# Fitting a helical minibinder to the strands of a DUF4287 protein

An exposed surface of β-strands poses a mixed chemical problem. On this target, a DUF4287 domain-containing protein from Actinomycetes, serines and threonines lie among small hydrophobic side chains, aromatic rings and arginines. A binder covering such a surface displaces water, and must offer new partners to the polar groups it buries.

Target sequence: MVKSSSTAAVAAATGRSWEDWVELLDREGARELKHTAIARLTLQHMPESVEQREWWAQHAAVAYEQHAELRVPGQSCDGDFQLSTSKTVAGDKDAALEAWVALVGEREEFGGVEIEAEPSTSSTEKWRYWRVPLADGSRVALNFSDKAGGKCTVGLVHSKLDSAEAIGYWRPVWKEQLAQL

The starting minibinder, 68 residues long: SPEEVIAEFAKENPQFMKIVQKQFPDLMAKFQKLPEYAESDDELYANLNAFRMVVFWDHPEIEKKVEN

Every structure and binding outcome here came from computation, and none from experiment. Each design was made by substitution in the best binder so far, called the parent, and compared with it.

## The strand face and its surroundings

In the starting model, binder helix 4 lay across the strands. Its Ala50 and Val54 touched target Val157, Met53 reached target residues including Ala141 and Asn143, and Arg52 and Phe56 leaned on target Trp127. Binder Trp57 covered a patch running from target Arg131 to Ala141, while binder Asp58 and Glu63 formed salt bridges with target Arg139 and Arg131, respectively.

The first design, Glu12→Asp, was expected to come out behind the parent if tested. In helix 1, Glu12 had made a backbone hydrogen bond with target Lys126, whereas the variant could not be placed reliably on the target. Aspartate keeps the charge and is one methylene shorter, so charge alone was apparently insufficient here.

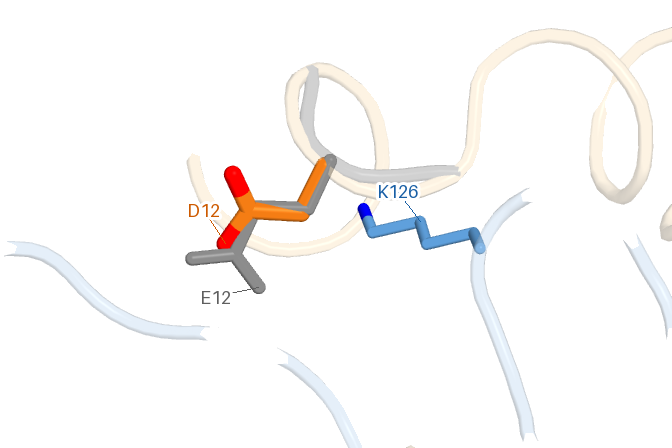
Glu12→Asp near target Lys126, with the old side chain gray, the new one orange and target residues blue, as in all close-ups. Only one of the repeated predictions is pictured each time, with dashes for its possible hydrogen bonds; only those that persist from model to model count as bonds in the text.

Given Ala50→Met, predicted binding dropped. Alanine had rested its methyl group on target Val157, and with methionine no dependable arrangement of the complex emerged. Helix 4 probably ran too close to the strands here to accommodate a long side chain.

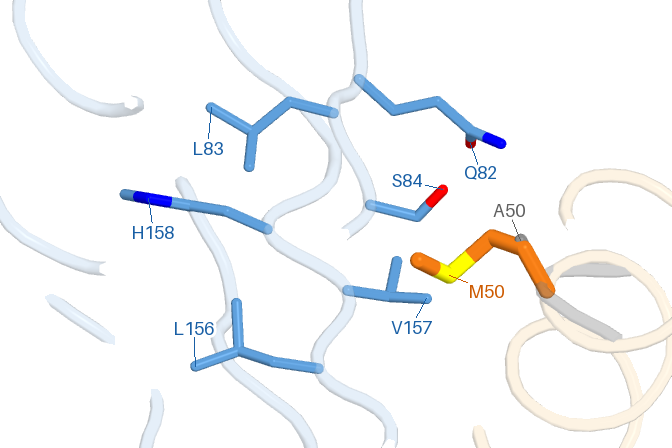
Ala50→Met, overlaid on the parent's pose, near target Gln82, Ser84 and Val157.

For Pro35→Ile, the computation gave weaker binding. This helix 3 proline had no persistent partner. Isoleucine lay against target Trp55, and the binder shifted, bringing its Met28 and Phe31 onto the same ring. Meanwhile binder Met53 left target Val157, Phe56 left target Tyr129, and Glu63 lost its salt bridge. The new hydrophobic patch seemingly did not repay those losses.

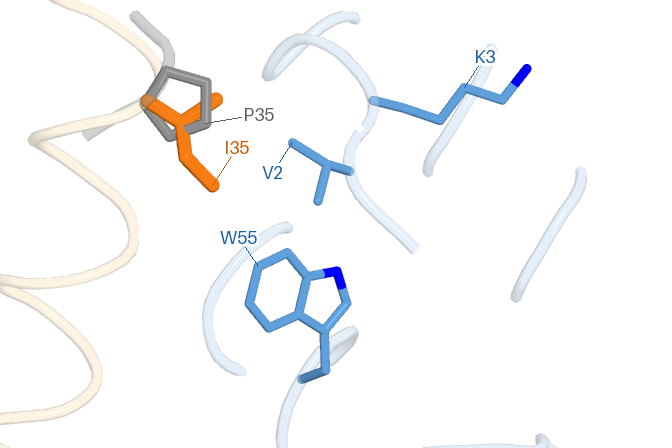
Pro35→Ile near target Val2, Lys3 and Trp55, with the parent overlaid on the new pose.

With Glu12→Pro and Glu67→Leu together, modelled binding went down. Glu12 had bonded to target Lys126, and Glu67, in the binder's tail, had touched target Thr124. The variant had no trustworthy placement. Proline can disrupt a helix and leucine removes a charge, but their effects could not be separated. The starting design remained the parent.

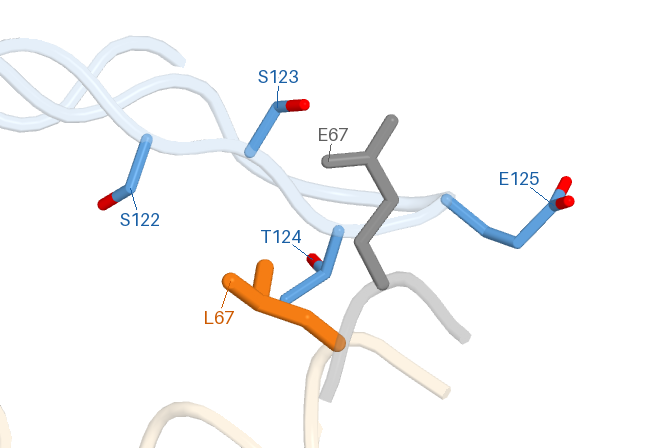
Glu67→Leu beside target Ser122, Ser123, Thr124 and Glu125.

Asn49→Arg made a far better binder in the prediction. The helix 4 asparagine had made no lasting contact. Arginine lay along target Trp127 and Thr153 and hydrogen-bonded to the target backbone at Asn143 and Thr153, as well as to the side chains of Asn143 and Ser145. Its length probably carried the guanidinium group, rich in hydrogen-bond donors, to acceptors that asparagine could not reach.

The binder also shifted. Its Pro2 met target Trp55, and its Glu36 touched target His35 and paired with target Arg71, while Met53 gave up target Leu142 and Val157. This design became the parent.

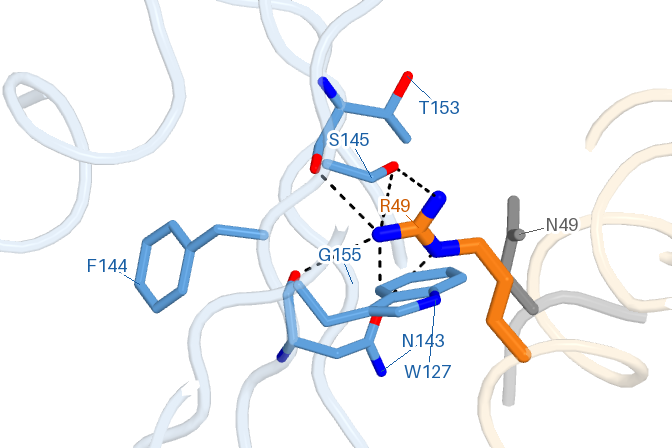
Asn49→Arg among target Trp127, Asn143, Ser145 and Thr153.

## Helix 4 and the flanking helices and loops

The computed verdict on Glu8→Trp was strongly destabilizing for binding. Glu8, in helix 1, had no regular contact with the target, yet the tryptophan variant could not be positioned with confidence. The contacts did not explain this result.

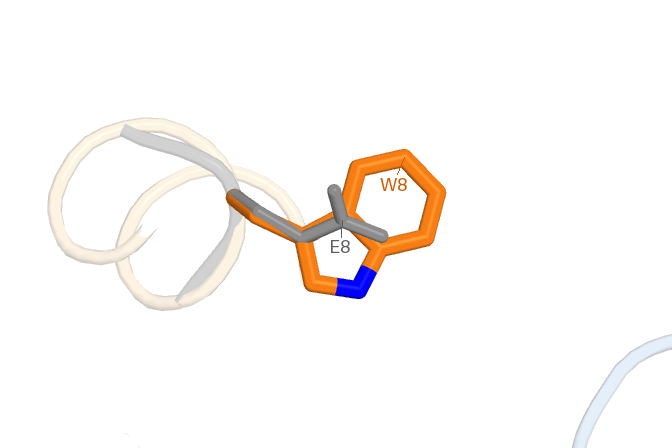
Glu8→Trp, overlaid on the parent's pose, with no target residue near enough to draw.

A design carrying Ser40→Ile and Asn47→Ser was expected to finish far behind the parent. Ser40, in a loop, had only grazed target Trp55, while Asn47, in helix 4, had hydrogen-bonded to target Ser84. No reliable complex emerged. Serine may have been too short to keep that bond, although the branched isoleucine could equally have disturbed the loop.

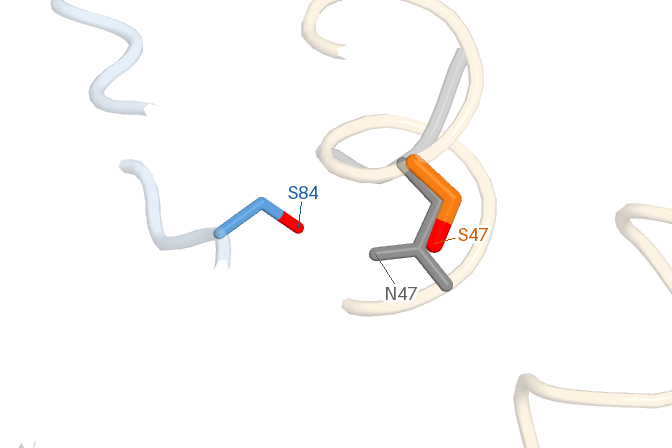
Asn47→Ser, overlaid on the parent's pose, beside target Ser84.

Given Glu63→Thr, predicted binding fell sharply. From helix 5, glutamate had formed a salt bridge with target Arg131, and the variant's position on the target was uncertain. Threonine is short and neutral, so loss of the ion pair was a plausible cause.

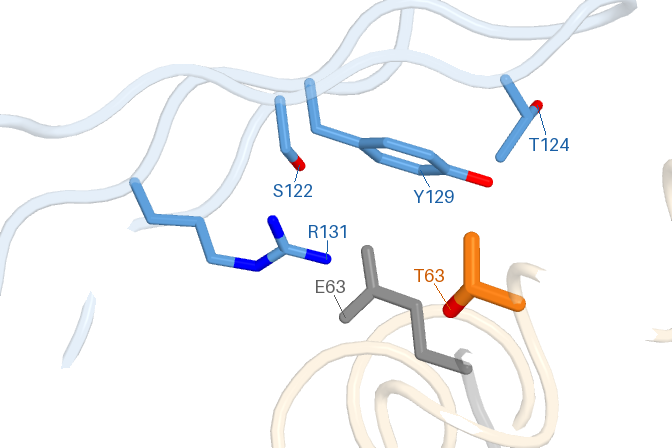
Glu63→Thr near target Ser122, Thr124, Tyr129 and Arg131.

For Glu39→Tyr with Met53→Asp, much weaker binding was computed. At loop position 39, tyrosine kept the packing and backbone hydrogen bond with target His59 and added target Met1 and Val62. At position 53, methionine had lain against target Tyr129, Arg131, Ala141 and Asn143. Aspartate retained only Tyr129 and Asn143, hydrogen-bonding to both.

Binder Phe56 and Val66 gained contact with target Trp127, but Arg49 lost that ring and its bond to the backbone of target Asn143. Burying a carboxylate may have cost more than the new bonds returned, though this pair alone could not assign the blame.

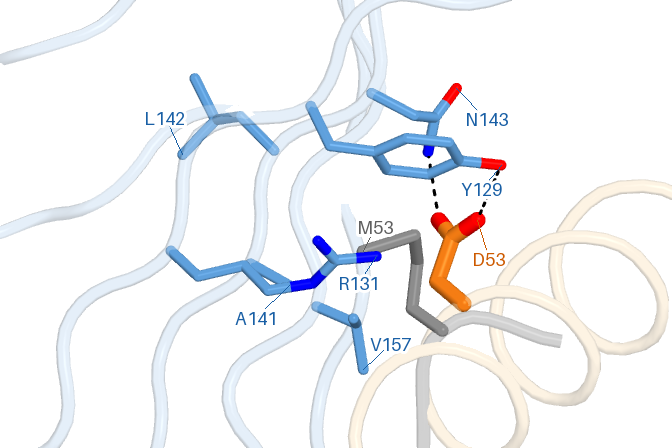
Met53→Asp among target Tyr129, Arg131, Ala141 and Asn143.

## Helix 3 and the target's Cys77 loop

With Tyr37→Asp, modelled binding went down steeply. Tyrosine had rested on target Ser76 and Cys77 and hydrogen-bonded to the Cys77 backbone. Aspartate found no stable partner, and the binder moved, separating its Pro2 from target Trp55 and its Glu36 from target His35 and Arg71. The short acid probably could not span the gap that the ring had filled.

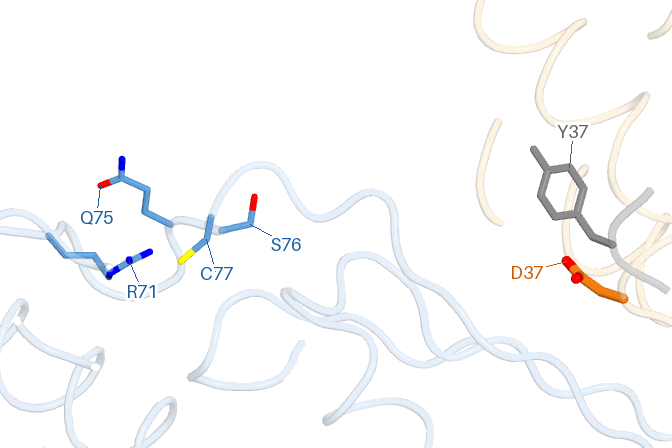
Tyr37→Asp near target Arg71, Gln75, Ser76 and Cys77.

Tyr37→Gln gave a far worse predicted binder. Glutamine also failed to replace tyrosine's contacts with the loop. The binder shifted, its Pro2 and Glu36 left target Trp55 and His35, and its Lys30 lost a salt bridge to target Asp78. Because glutamine is neutral, the missing ring explained both results at position 37 better than added charge did.

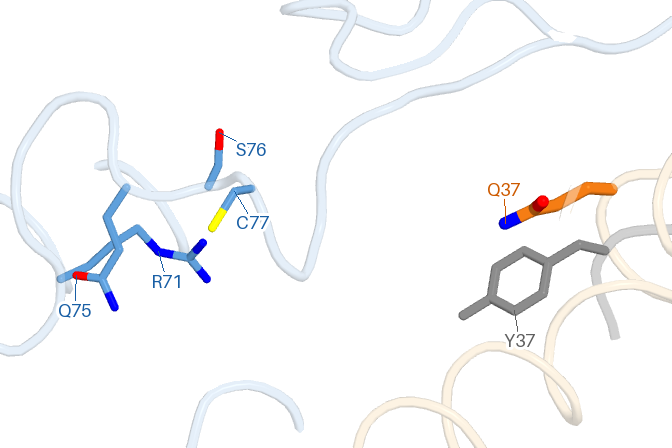
Tyr37→Gln near target Arg71, Gln75, Ser76 and Cys77.

## Along the face of helix 4

Asn47→Met was predicted to destabilize binding greatly. Asparagine had hydrogen-bonded to target Ser84, and the methionine variant found no convincing placement. A thioether is a poor stand-in for an amide. Together with the earlier design containing Ser47, this suggested that the position needed both polarity and suitable reach.

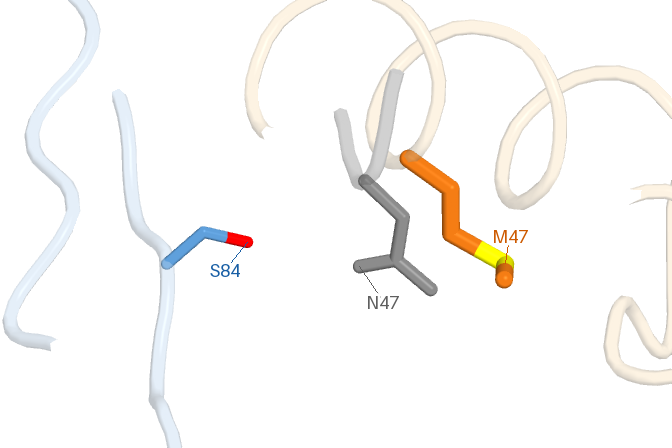
Asn47→Met beside target Ser84.

If tested, Arg49→Ala was expected to trail the parent by a wide margin. A methyl group could supply neither arginine's packing on target Trp127 nor its bonds to target Asn143, Ser145 and Thr153, and the complex was poorly defined. Alanine and asparagine had now both fared much worse than arginine, supporting the need for a long hydrogen-bond donor.

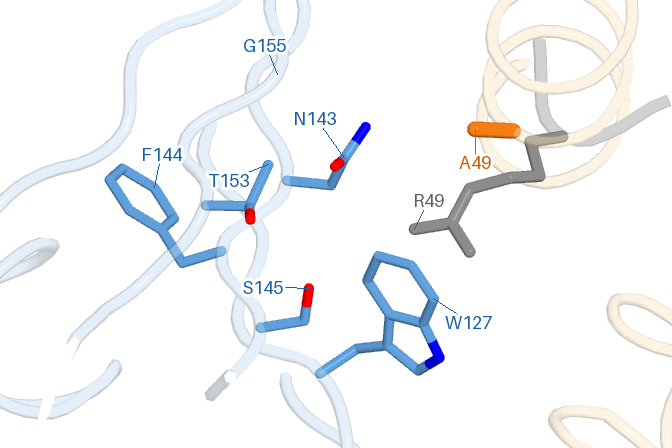
Arg49→Ala among target Trp127, Asn143, Ser145 and Thr153.

Given Met53→Asp alone, predicted binding dropped heavily. Aspartate touched target Tyr129 and Asn143 and hydrogen-bonded to the tyrosine, but lost methionine's contacts with target Arg131 and Ala141. The binder shifted, and its Glu36 no longer paired with target Arg71. This substitution was therefore harmful without Tyr39, probably because the covered site suited a flexible nonpolar chain better than a charge stripped of water.

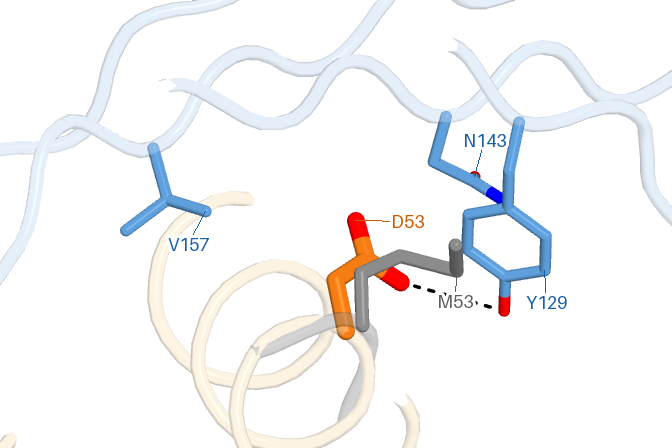
Met53→Asp near target Tyr129, Asn143 and Val157, with the parent overlaid on the new pose.

For Ala46→Thr, tighter binding was computed. Alanine had only brushed target Ser84 and Ser86. Threonine settled against both and against target Thr85, and hydrogen-bonded to Ser86. Its added methyl and hydroxyl groups appeared to fill a small gap while matching the polarity of that strand.

Elsewhere, binder Pro35 gained a backbone hydrogen bond with target Gln58, Asn47 touched target Met1, and Tyr37 exchanged target Ser76 and Cys77 for target Val2. Those particular tyrosine contacts thus seemed dispensable. This design, carrying Thr46 and Arg49, became the parent.

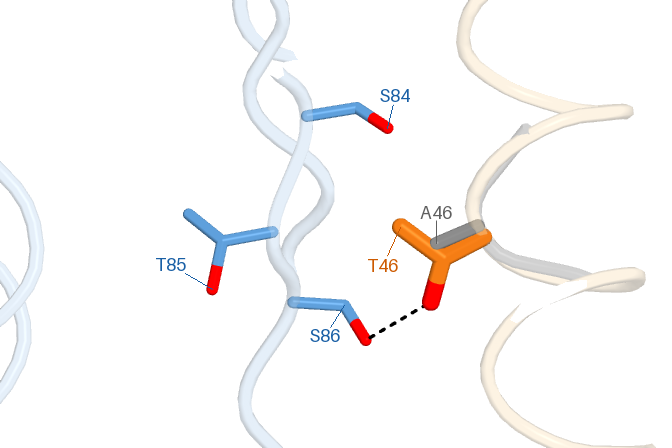
Ala46→Thr beside target Ser84, Thr85 and Ser86.

## The tail and the periphery

With Glu67→Met, modelled binding went far down. Glutamate had lain against target Thr124, and the variant could not be placed with any certainty. As in the earlier design containing Leu67, a hydrophobic residue had replaced the acid. The tail may have favored a polar side chain, but its modest contact did not explain so large a loss.

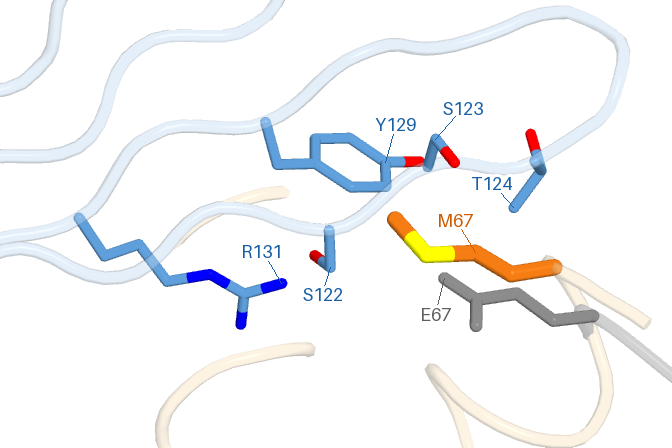
Glu67→Met, overlaid on the parent's pose, near target Ser122, Thr124, Tyr129 and Arg131.

Ala7→Met with Asp26→Asn produced a better predicted binder. Neither position, in helices 1 and 3 respectively, held a consistent target contact before or after. Binder Pro35 and Tyr37 lost their recent contacts with target Gln58 and Val2, and Glu43 lost a salt bridge to target Lys3. The contacts did not account for the gain, and neither substitution could be credited alone. Both were carried into the new parent.

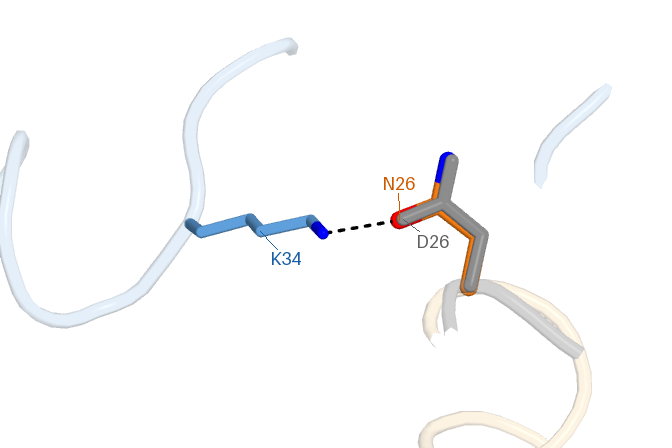
Asp26→Asn near target Lys34, with the earlier binder overlaid on the new pose.

For Pro25→Asp, the computed verdict was a large destabilization of binding. This helix 3 proline had no sustained contact with the target, and the variant lacked a credible bound arrangement. Proline's rigidity may have helped shape the binder, but the contacts offered no explanation. The parent was kept.

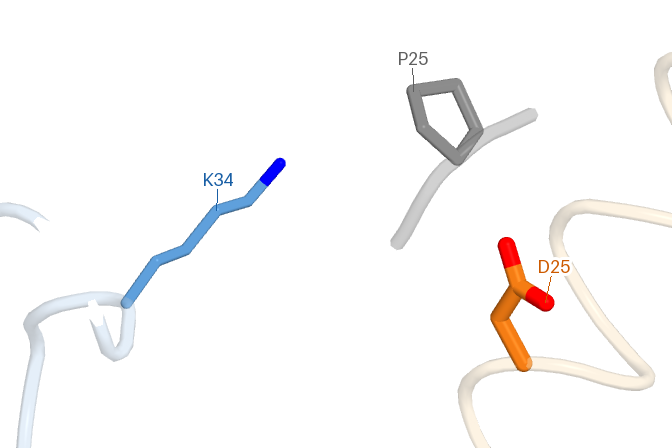
Pro25→Asp, overlaid on the parent's pose, near target Lys34.

## The interface as a whole

The best design carried Ala7→Met, Asp26→Asn, Ala46→Thr and Asn49→Arg. It was predicted to bind far better than the starting design, and its interface was modelled with confidence.

Its sequence: SPEEVIMEFAKENPQFMKIVQKQFPNLMAKFQKLPEYAESDDELYTNLRAFRMVVFWDHPEIEKKVEN

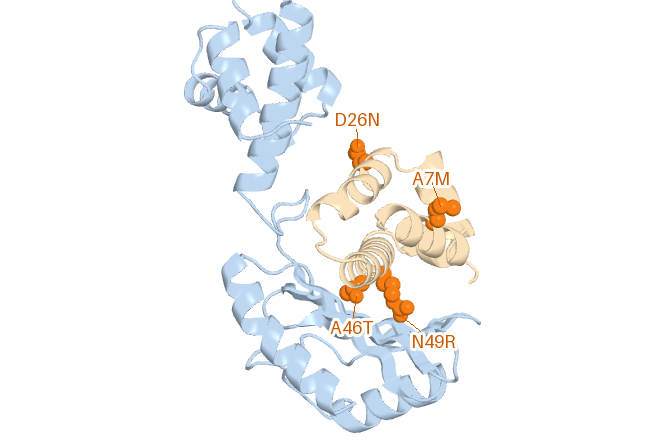
The whole final complex, with the target pale blue, the binder pale orange and side chains that differ from the start as orange spheres.

The predictions favored a helix 4 that matched the changing chemistry of the strands beneath it. Its polar end was best served by a small hydroxyl-bearing Thr46 for target Ser86, an amide at Asn47 for target Ser84, and above all the long donor Arg49 for target Asn143, Ser145 and Thr153. Further along, the models preferred a small Ala50 against target Val157 and a nonpolar Met53 among target Tyr129, Arg131, Ala141 and Asn143. In helix 5, they favored the acidic Glu63 opposite target Arg131.

Binder Arg52, Val54, Phe56 and Trp57 extended the packing, Asp58 paired with target Arg139, and Asn68 touched target Lys126, although these positions were never varied. Outside this core, the predictions favored keeping the aromatic Tyr37, Pro25, Pro35 and the glutamates at 8, 12 and 67, and taking Met7 and Asn26 together. They disfavored bulk at 50, an acid at 53, short side chains at 49 or 63, methionine at 47 or 67, and peripheral hydrophobic contacts gained at the expense of those on the strands.